Tuning a minibinder against a Brachyspira DUF1599 protein

Our target was a DUF1599 domain-containing protein from Brachyspira.

The target sequence: MNTMNKEEQIKEWFNSLYEDFYIADITDIECLKSNIRSFKTNLKKQYKDFMAHNLKDLFMRSIGFLITKYKKDEYLILKQLETLLIKKNKDYNNSFDRTVDEYGYVVIAIRLEDKINRLNNLIKNNNEVKDESIEDTLLDIAGYSVLSLIYLENKELSND

The starting minibinder: MPREVRFDLEFIRAWLRGELAETGSENAARALEIFERFVRENPDVDARGATELFDRLLDLVEQ

A model of the two together, with the target as the first chain:
């Protein structure tokens, strides 16, 4: 039985992160696009372990992109993300879980693909928009991937 | 081989083997053969190449 509240689950997720964490060296968006395509395939087939793999890879590549391309400090960006997720969960009363409960896993695919498409547009337009828009989008992808991973883990623990 | 590429290739292999075991599909068996040949012939594949390979193999499996 899982007795941790959502804030505790977020903290524990980041506390155990370094067991398999790696810094992805990414110079274009195609790996993210392939991962969301794969996630959608795994969702359709209900391959939950492979869905989790896709989400882990999306997280690692998004954070890796921030570290390698935008020169973010690994510790500080991970701490920033943890803090952001805890604050958003409190501010929105765990709306992420309720939305996935209501509409199913497809919500995860839709929201992540929208963010990846936004990222693609920001990068390809070579626009004068501040790097903060790209960085915010990468952080959103990473954060939504973490919330989705925690959600999947909770559903596995709830099954008989 | 960089860690991220090895992680991707191991995932692809596990996925193809799982699909073959679940469905028995000729396309899944063929995709796994293509995958193993590619890895053997391309020891220096990068993340982009692994991604492109998997996209092609998904196309084959879904036919």
């Amino acid at each position: 039985m899982n007795t941790m509240n959502k804030e505790e689950q977020i903290k524990e997720w980041f506390n155990s992160l370094y067991e398999d964490f790696y810094i992805a060296d990414i110079t274009d968006i195609e790996c993210l696009k392939s991962n969301i395509r794969s996630f959608k395939t795994n969702l359709k087939k209900q391959y939950k372990d492979f869905m989790a793999h896709n989400l882990k890879d999306l997280f690692m590549r998004s954070i890796g992109f921030l570290i390698t391309k935008y020169k973010k400090d690994e510790y500080l960006i991970l701490k920033q993300l943890e803090t952001l997720l805890i604050k958003k969960n409190k501010d929105y009363n765990n709306s992420f879980d309720r939305t996935v409960d209501e509409y199913g896993y497809v919500v995860i695919a839709i929201r992540l693909e929208d963010k990846i498409n936004r990222l693609n547009n920001l990068i390809k337009n070579n626009n004068e928009v501040k790097d903060e828009s790209i960085e915010d989008t990468l952080l959103d992808i990473a954060g939504y991937s973490v919330l989705s991973l925690i959600y999947l883990e909770n559903k596995e623990l709830s099954n008989d | 081989m960089p860690r991220e590429v090895r992680f991707d290739l191991e995932f692809i292999r596990a996925w193809l083997r799982g699909e073959l075991a679940e469905t028995g599909s000729e396309n899944a068996a063929r995709a796994l053969e293509i995958f193993e040949r590619f890895v053997r012939e391309n020891p220096d594949v990068d993340a982009r190449g692994a991604t492109e390979l998997f996209d092609r193999l998904l196309d084959l499996v879904e036919q």

However plausible they seem, all the structures and binding effects here were computed, not measured.

We began with E to D at position 4, in the binder's first helix. With this mutation in place, the target was predicted to be engaged about as well as by the starting design, our baseline. Neither sequence settled into a reliable pose, so we had no contacts to compare, and the baseline stayed.

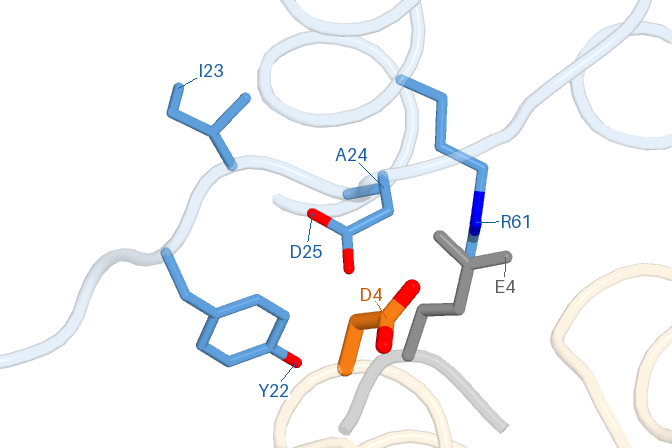
E to D at position 4 with target Y22, I23, A24, D25 and R61, showing the old side chain in gray, the new in orange and the target's residues in blue. In every panel, a dashed line is a polar contact in that particular model; some don't hold up in repeat predictions, and the text doesn't count them.

When introduced into the third helix, D to T at position 55 impaired predicted binding. It replaced a negative charge with a small hydroxyl-bearing side chain, but the placement remained uncertain and offered no explanation. We set it aside.

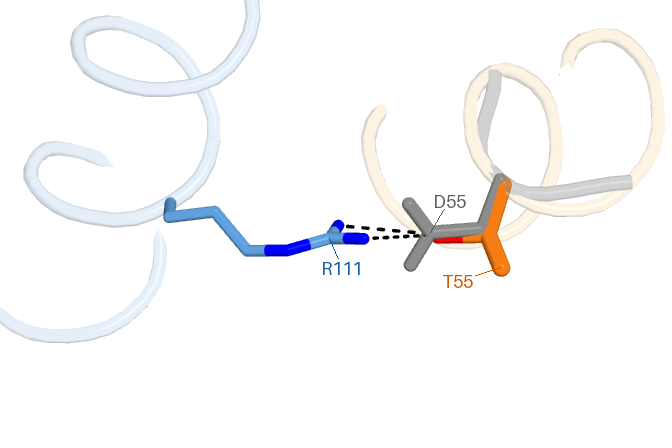
D to T at position 55, with target R111.

Our calculations indicated that W to I at position 15, in the first helix, disfavored complex formation. A broad aromatic ring gave way to a branched aliphatic group. Still without a trustworthy pose, we could not say what the ring had contributed, and we kept it.

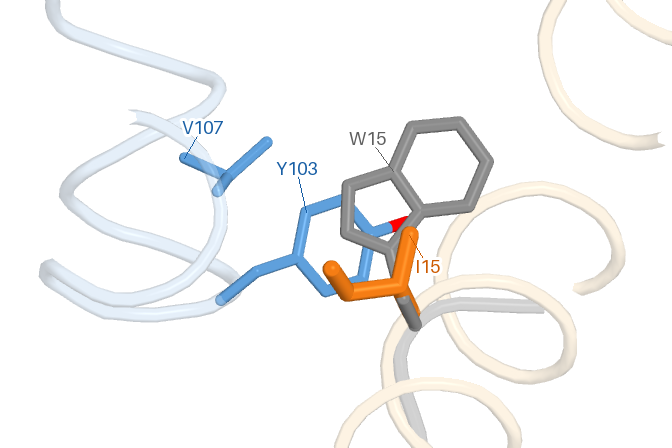
W to I at position 15, with target Y103 and V107.

The variant combining A to G at position 14 with E to D at position 62 was expected to lose affinity. Glycine tends to loosen helices, but with two mutations and no dependable structure, we could blame neither. Both were dropped.

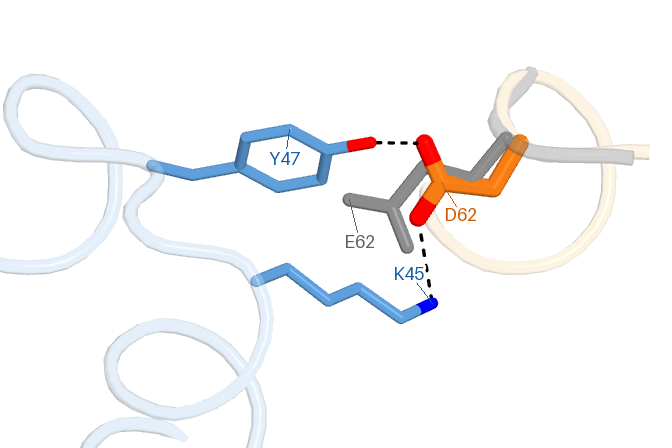
E to D at position 62, with target K45 and Y47.

With E to D at position 19 in place, the modelled binder engaged the target far better than the baseline did. Now a convincing pose appeared. From the first helix, D19 formed a salt bridge with target K45, and both hydrogen-bonded to and rested against target Y47. Since the charge was unchanged, the shorter side chain presumably held its carboxylate at a more suitable distance. This became the baseline.

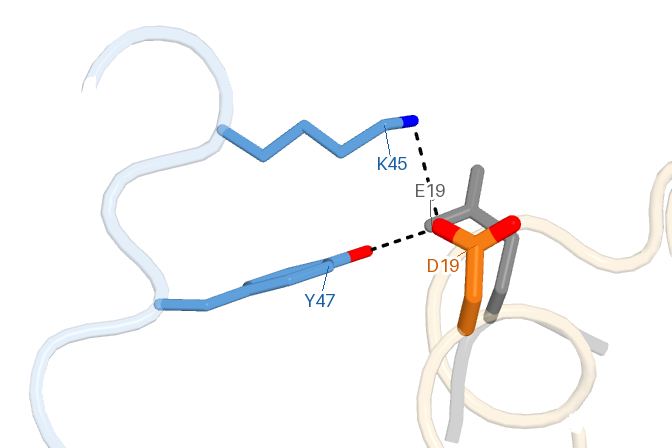
E to D at position 19, with target K45 and Y47.

Introducing W to F at position 15 impaired predicted binding. The tryptophan had hydrogen-bonded to target N42 and lain against K45, Y47 and F50. Phenylalanine touched N42, Y47 and F50, but lost K45 and had no ring NH to donate. Those losses apparently outweighed new contacts elsewhere, from binder E4, F54 and D55 to target I26, S38 and R37 respectively. We retained W15.

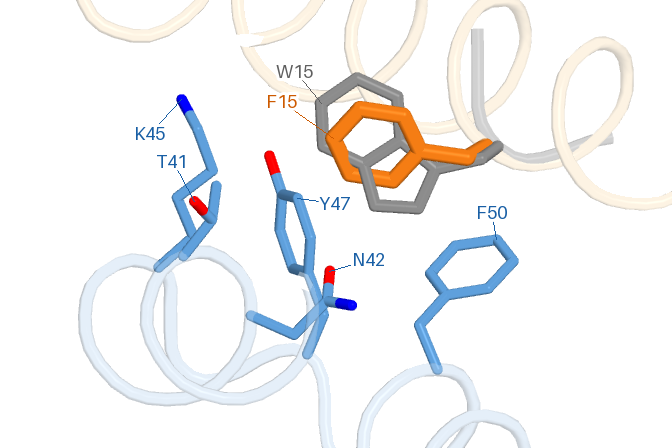
W to F at position 15, with target T41, N42, K45, Y47 and F50.

The calculations indicated that W to V at position 15 strongly disfavored the complex. The binder no longer had a well-defined position on the target. Valine was probably too small to replace the ring against target Y47 and F50, and it is also a poor helix former. The baseline stood.

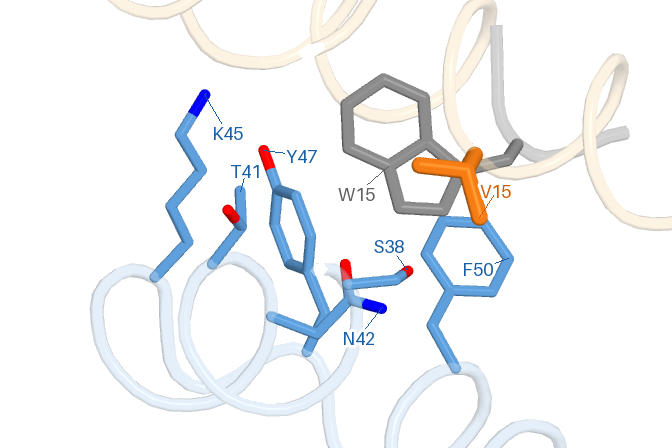
W to V at position 15, with target S38, T41, N42, K45, Y47 and F50.

The variant with D to N at position 55 was predicted to gain affinity. The aspartate had made a hydrogen bond to target S34 and a salt bridge to R37. Asparagine, similar in shape but neutral, kept the hydrogen bond and gave up the salt bridge. So the charge seemed dispensable, although the contacts did not explain the gain. We carried N55 forward.

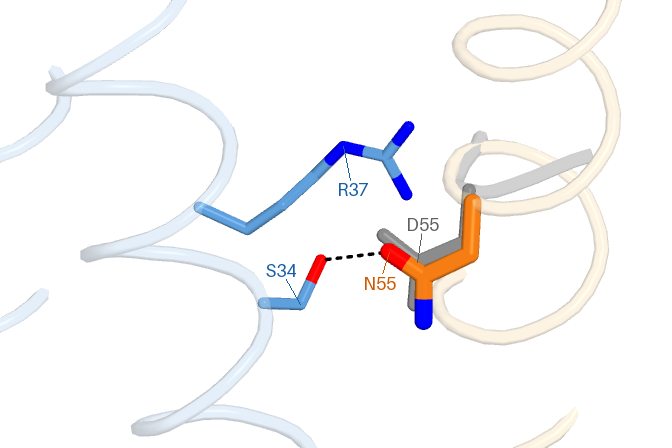
D to N at position 55, with target S34 and R37.

With D to P at position 19 and E to Q at position 22, predicted engagement was far worse than the baseline's. Binder D19 had held target K45 and Y47, and E22 had leaned on Y47; afterwards no reliable pose remained. Proline removes the carboxylate and disrupts helices, making it the likelier cause, but neither mutation was tested alone. We discarded both.

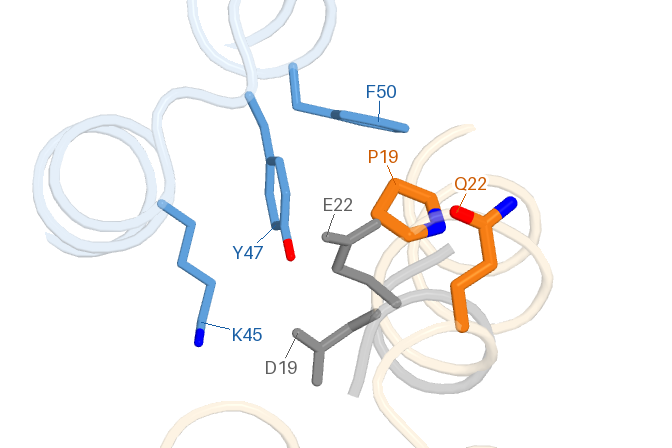
D to P at position 19 and E to Q at position 22, with target K45, Y47 and F50.

Introduced into the baseline that now carried N55, W to F at position 15 impaired modelled binding. As before, the ring stayed against target Y47 and F50, while the hydrogen bond to N42 and the contact with K45 disappeared. Binder L58 newly touched target T41, evidently without making up the difference, so W15 stayed.

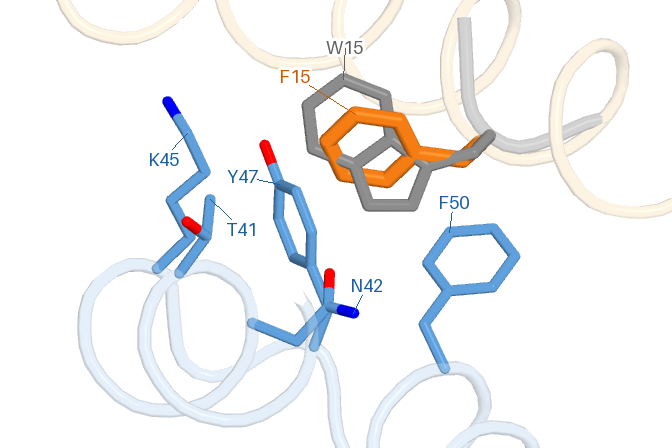
W to F at position 15, with target T41, N42, K45, Y47 and F50.

Our calculations showed E to G at position 62 disfavoring complex formation. Near the end of the third helix, the glutamate had formed a salt bridge with target R37 and a hydrogen bond with T41. Glycine made no lasting contact, which suggested that this long acidic side chain was useful. We left it in place.

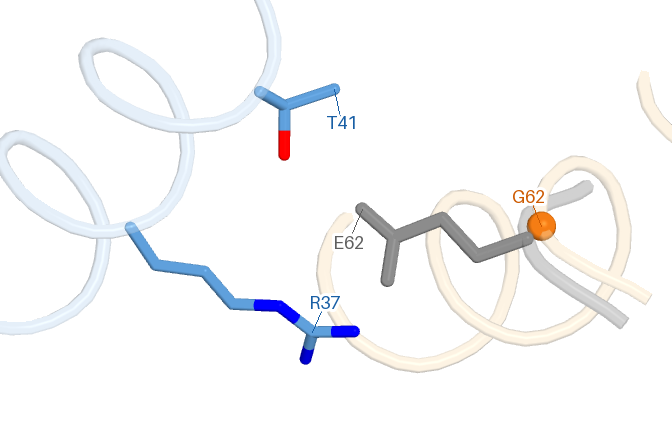
E to G at position 62, with target R37 and T41.

The variant with F to A at position 7 was expected to roughly keep the baseline's affinity. This first-helix phenylalanine had rested on target Y22, which alanine only grazed. That aromatic contact therefore seemed to contribute little. With nothing gained, we kept F7.

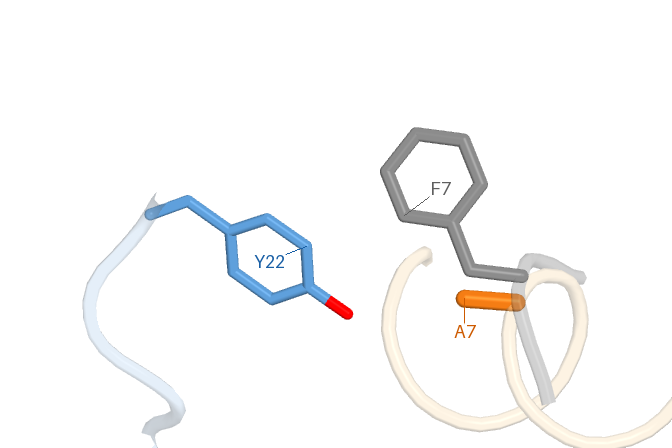
F to A at position 7, with target Y22.

With F to A at position 11, one helical turn along, the target was predicted to be engaged far worse. The ring had sat against target F50 and H53, and without it the pose became uncertain. The same truncation that position 7 tolerated seemed here to remove an anchor, so F11 remained.

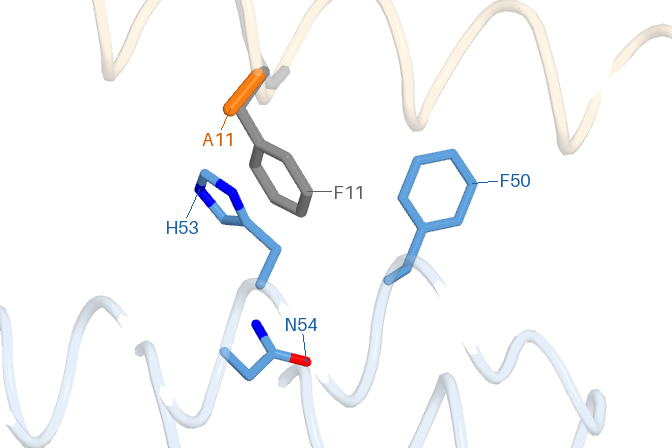
F to A at position 11, with target F50, H53 and N54.

When introduced together, W to F at position 15 and G to H at position 18 improved predicted binding. F15 again lost the hydrogen bond to target N42, but where glycine had made no stable contact, H18 lay against target Y47 and F50. Binder A14 also reached target F50, D19 settled against K45, and L58 touched T41.

Because F15 alone had hurt this same baseline, adding histidine evidently made the difference, perhaps by covering more of the aromatic patch and steadying the helix. We never tested H18 beside W15, so we could not tell whether it needed the smaller neighbor. The pair became the baseline.

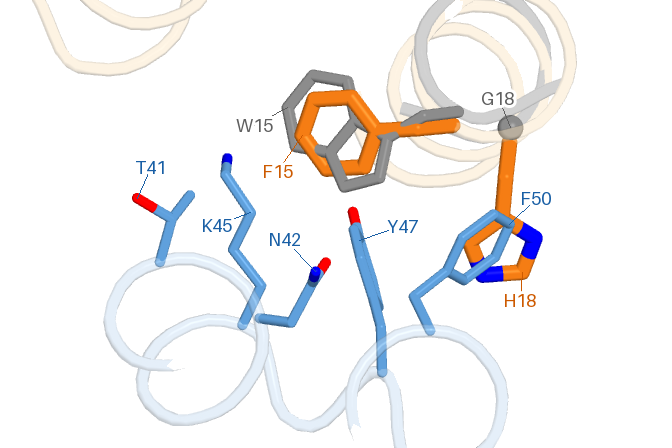
W to F at position 15 and G to H at position 18, with target T41, N42, K45, Y47 and F50.

The calculations indicated that V to D at position 5, together with R to V at position 48, strongly disfavored the complex. Binder V5 had no persistent contact, and D5 gained a salt bridge with target R61. In the third helix, however, R48 had paired with target D28 and lain against E30, whereas valine scarcely reached D28. Binder E4 also lost target A24 and the D25 backbone, and E62 lost its salt bridge to R37. We could not divide the blame, and kept neither mutation.

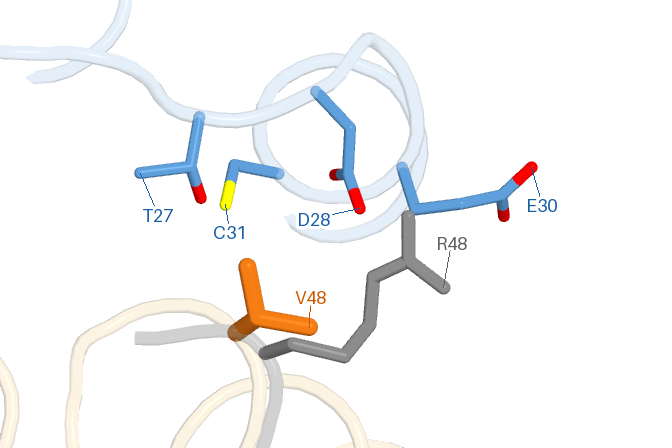
R to V at position 48, with target T27, D28, E30 and C31.

The variant with V to F at position 5 was predicted to lose a great deal of affinity. The new ring touched target D25, but binder E4 again lost A24 and its hydrogen bond to the D25 backbone, and F7 left target Y22. Both replacements of V5 thus coincided with E4 slipping, suggesting that new contacts here displaced the start of the helix. Valine stayed.

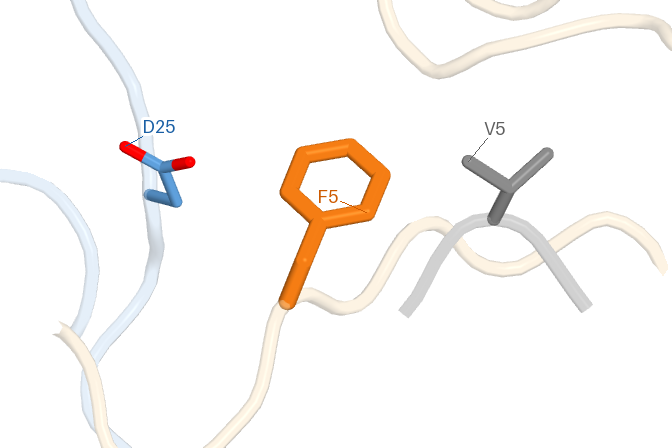
V to F at position 5, with target D25.

The best design overall carried F15, H18, D19 and N55. It had a confidently modelled interface and was predicted to bind far better than the start.

Its sequence: MPREVRFDLEFIRAFLRHDLAETGSENAARALEIFERFVRENPDVDARGATELFNRLLDLVEQ

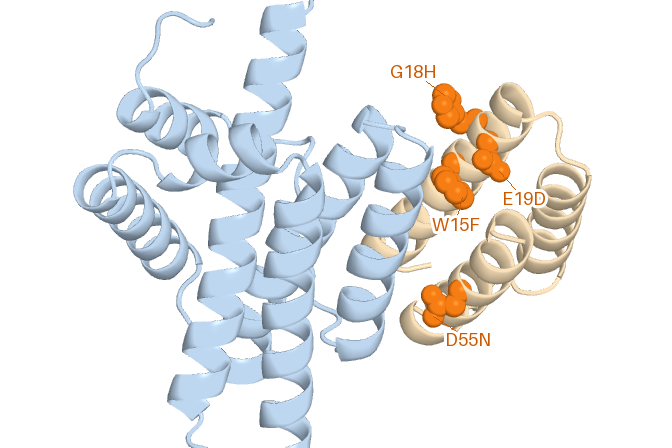
The whole final complex, with the target pale blue, the binder pale orange and the side chains that differ from the start as orange spheres.

So what did this target want? The predictions favored a first helix presenting rings to target Y47, F50 and H53: phenylalanine at binder position 11, and either tryptophan at 15 or, better, phenylalanine at 15 with histidine at 18. Beside them, they strongly favored a short acid at 19, facing target K45 and Y47.

On the third helix, they favored neutral asparagine at 55 for target S34, and glutamate at 62 for R37 and T41. Binder R48 paired with target D28, and E4 held the backbone of D25 and I26, although their separate worth was not established. The ring at binder position 7 appeared optional.

The predictions argued against alanine at 11, aliphatic residues or an unaccompanied phenylalanine at 15, glycine at 62 and a bulky ring at 5. They also disfavored proline at 19 and aspartate at 5, though each was tried only alongside another mutation.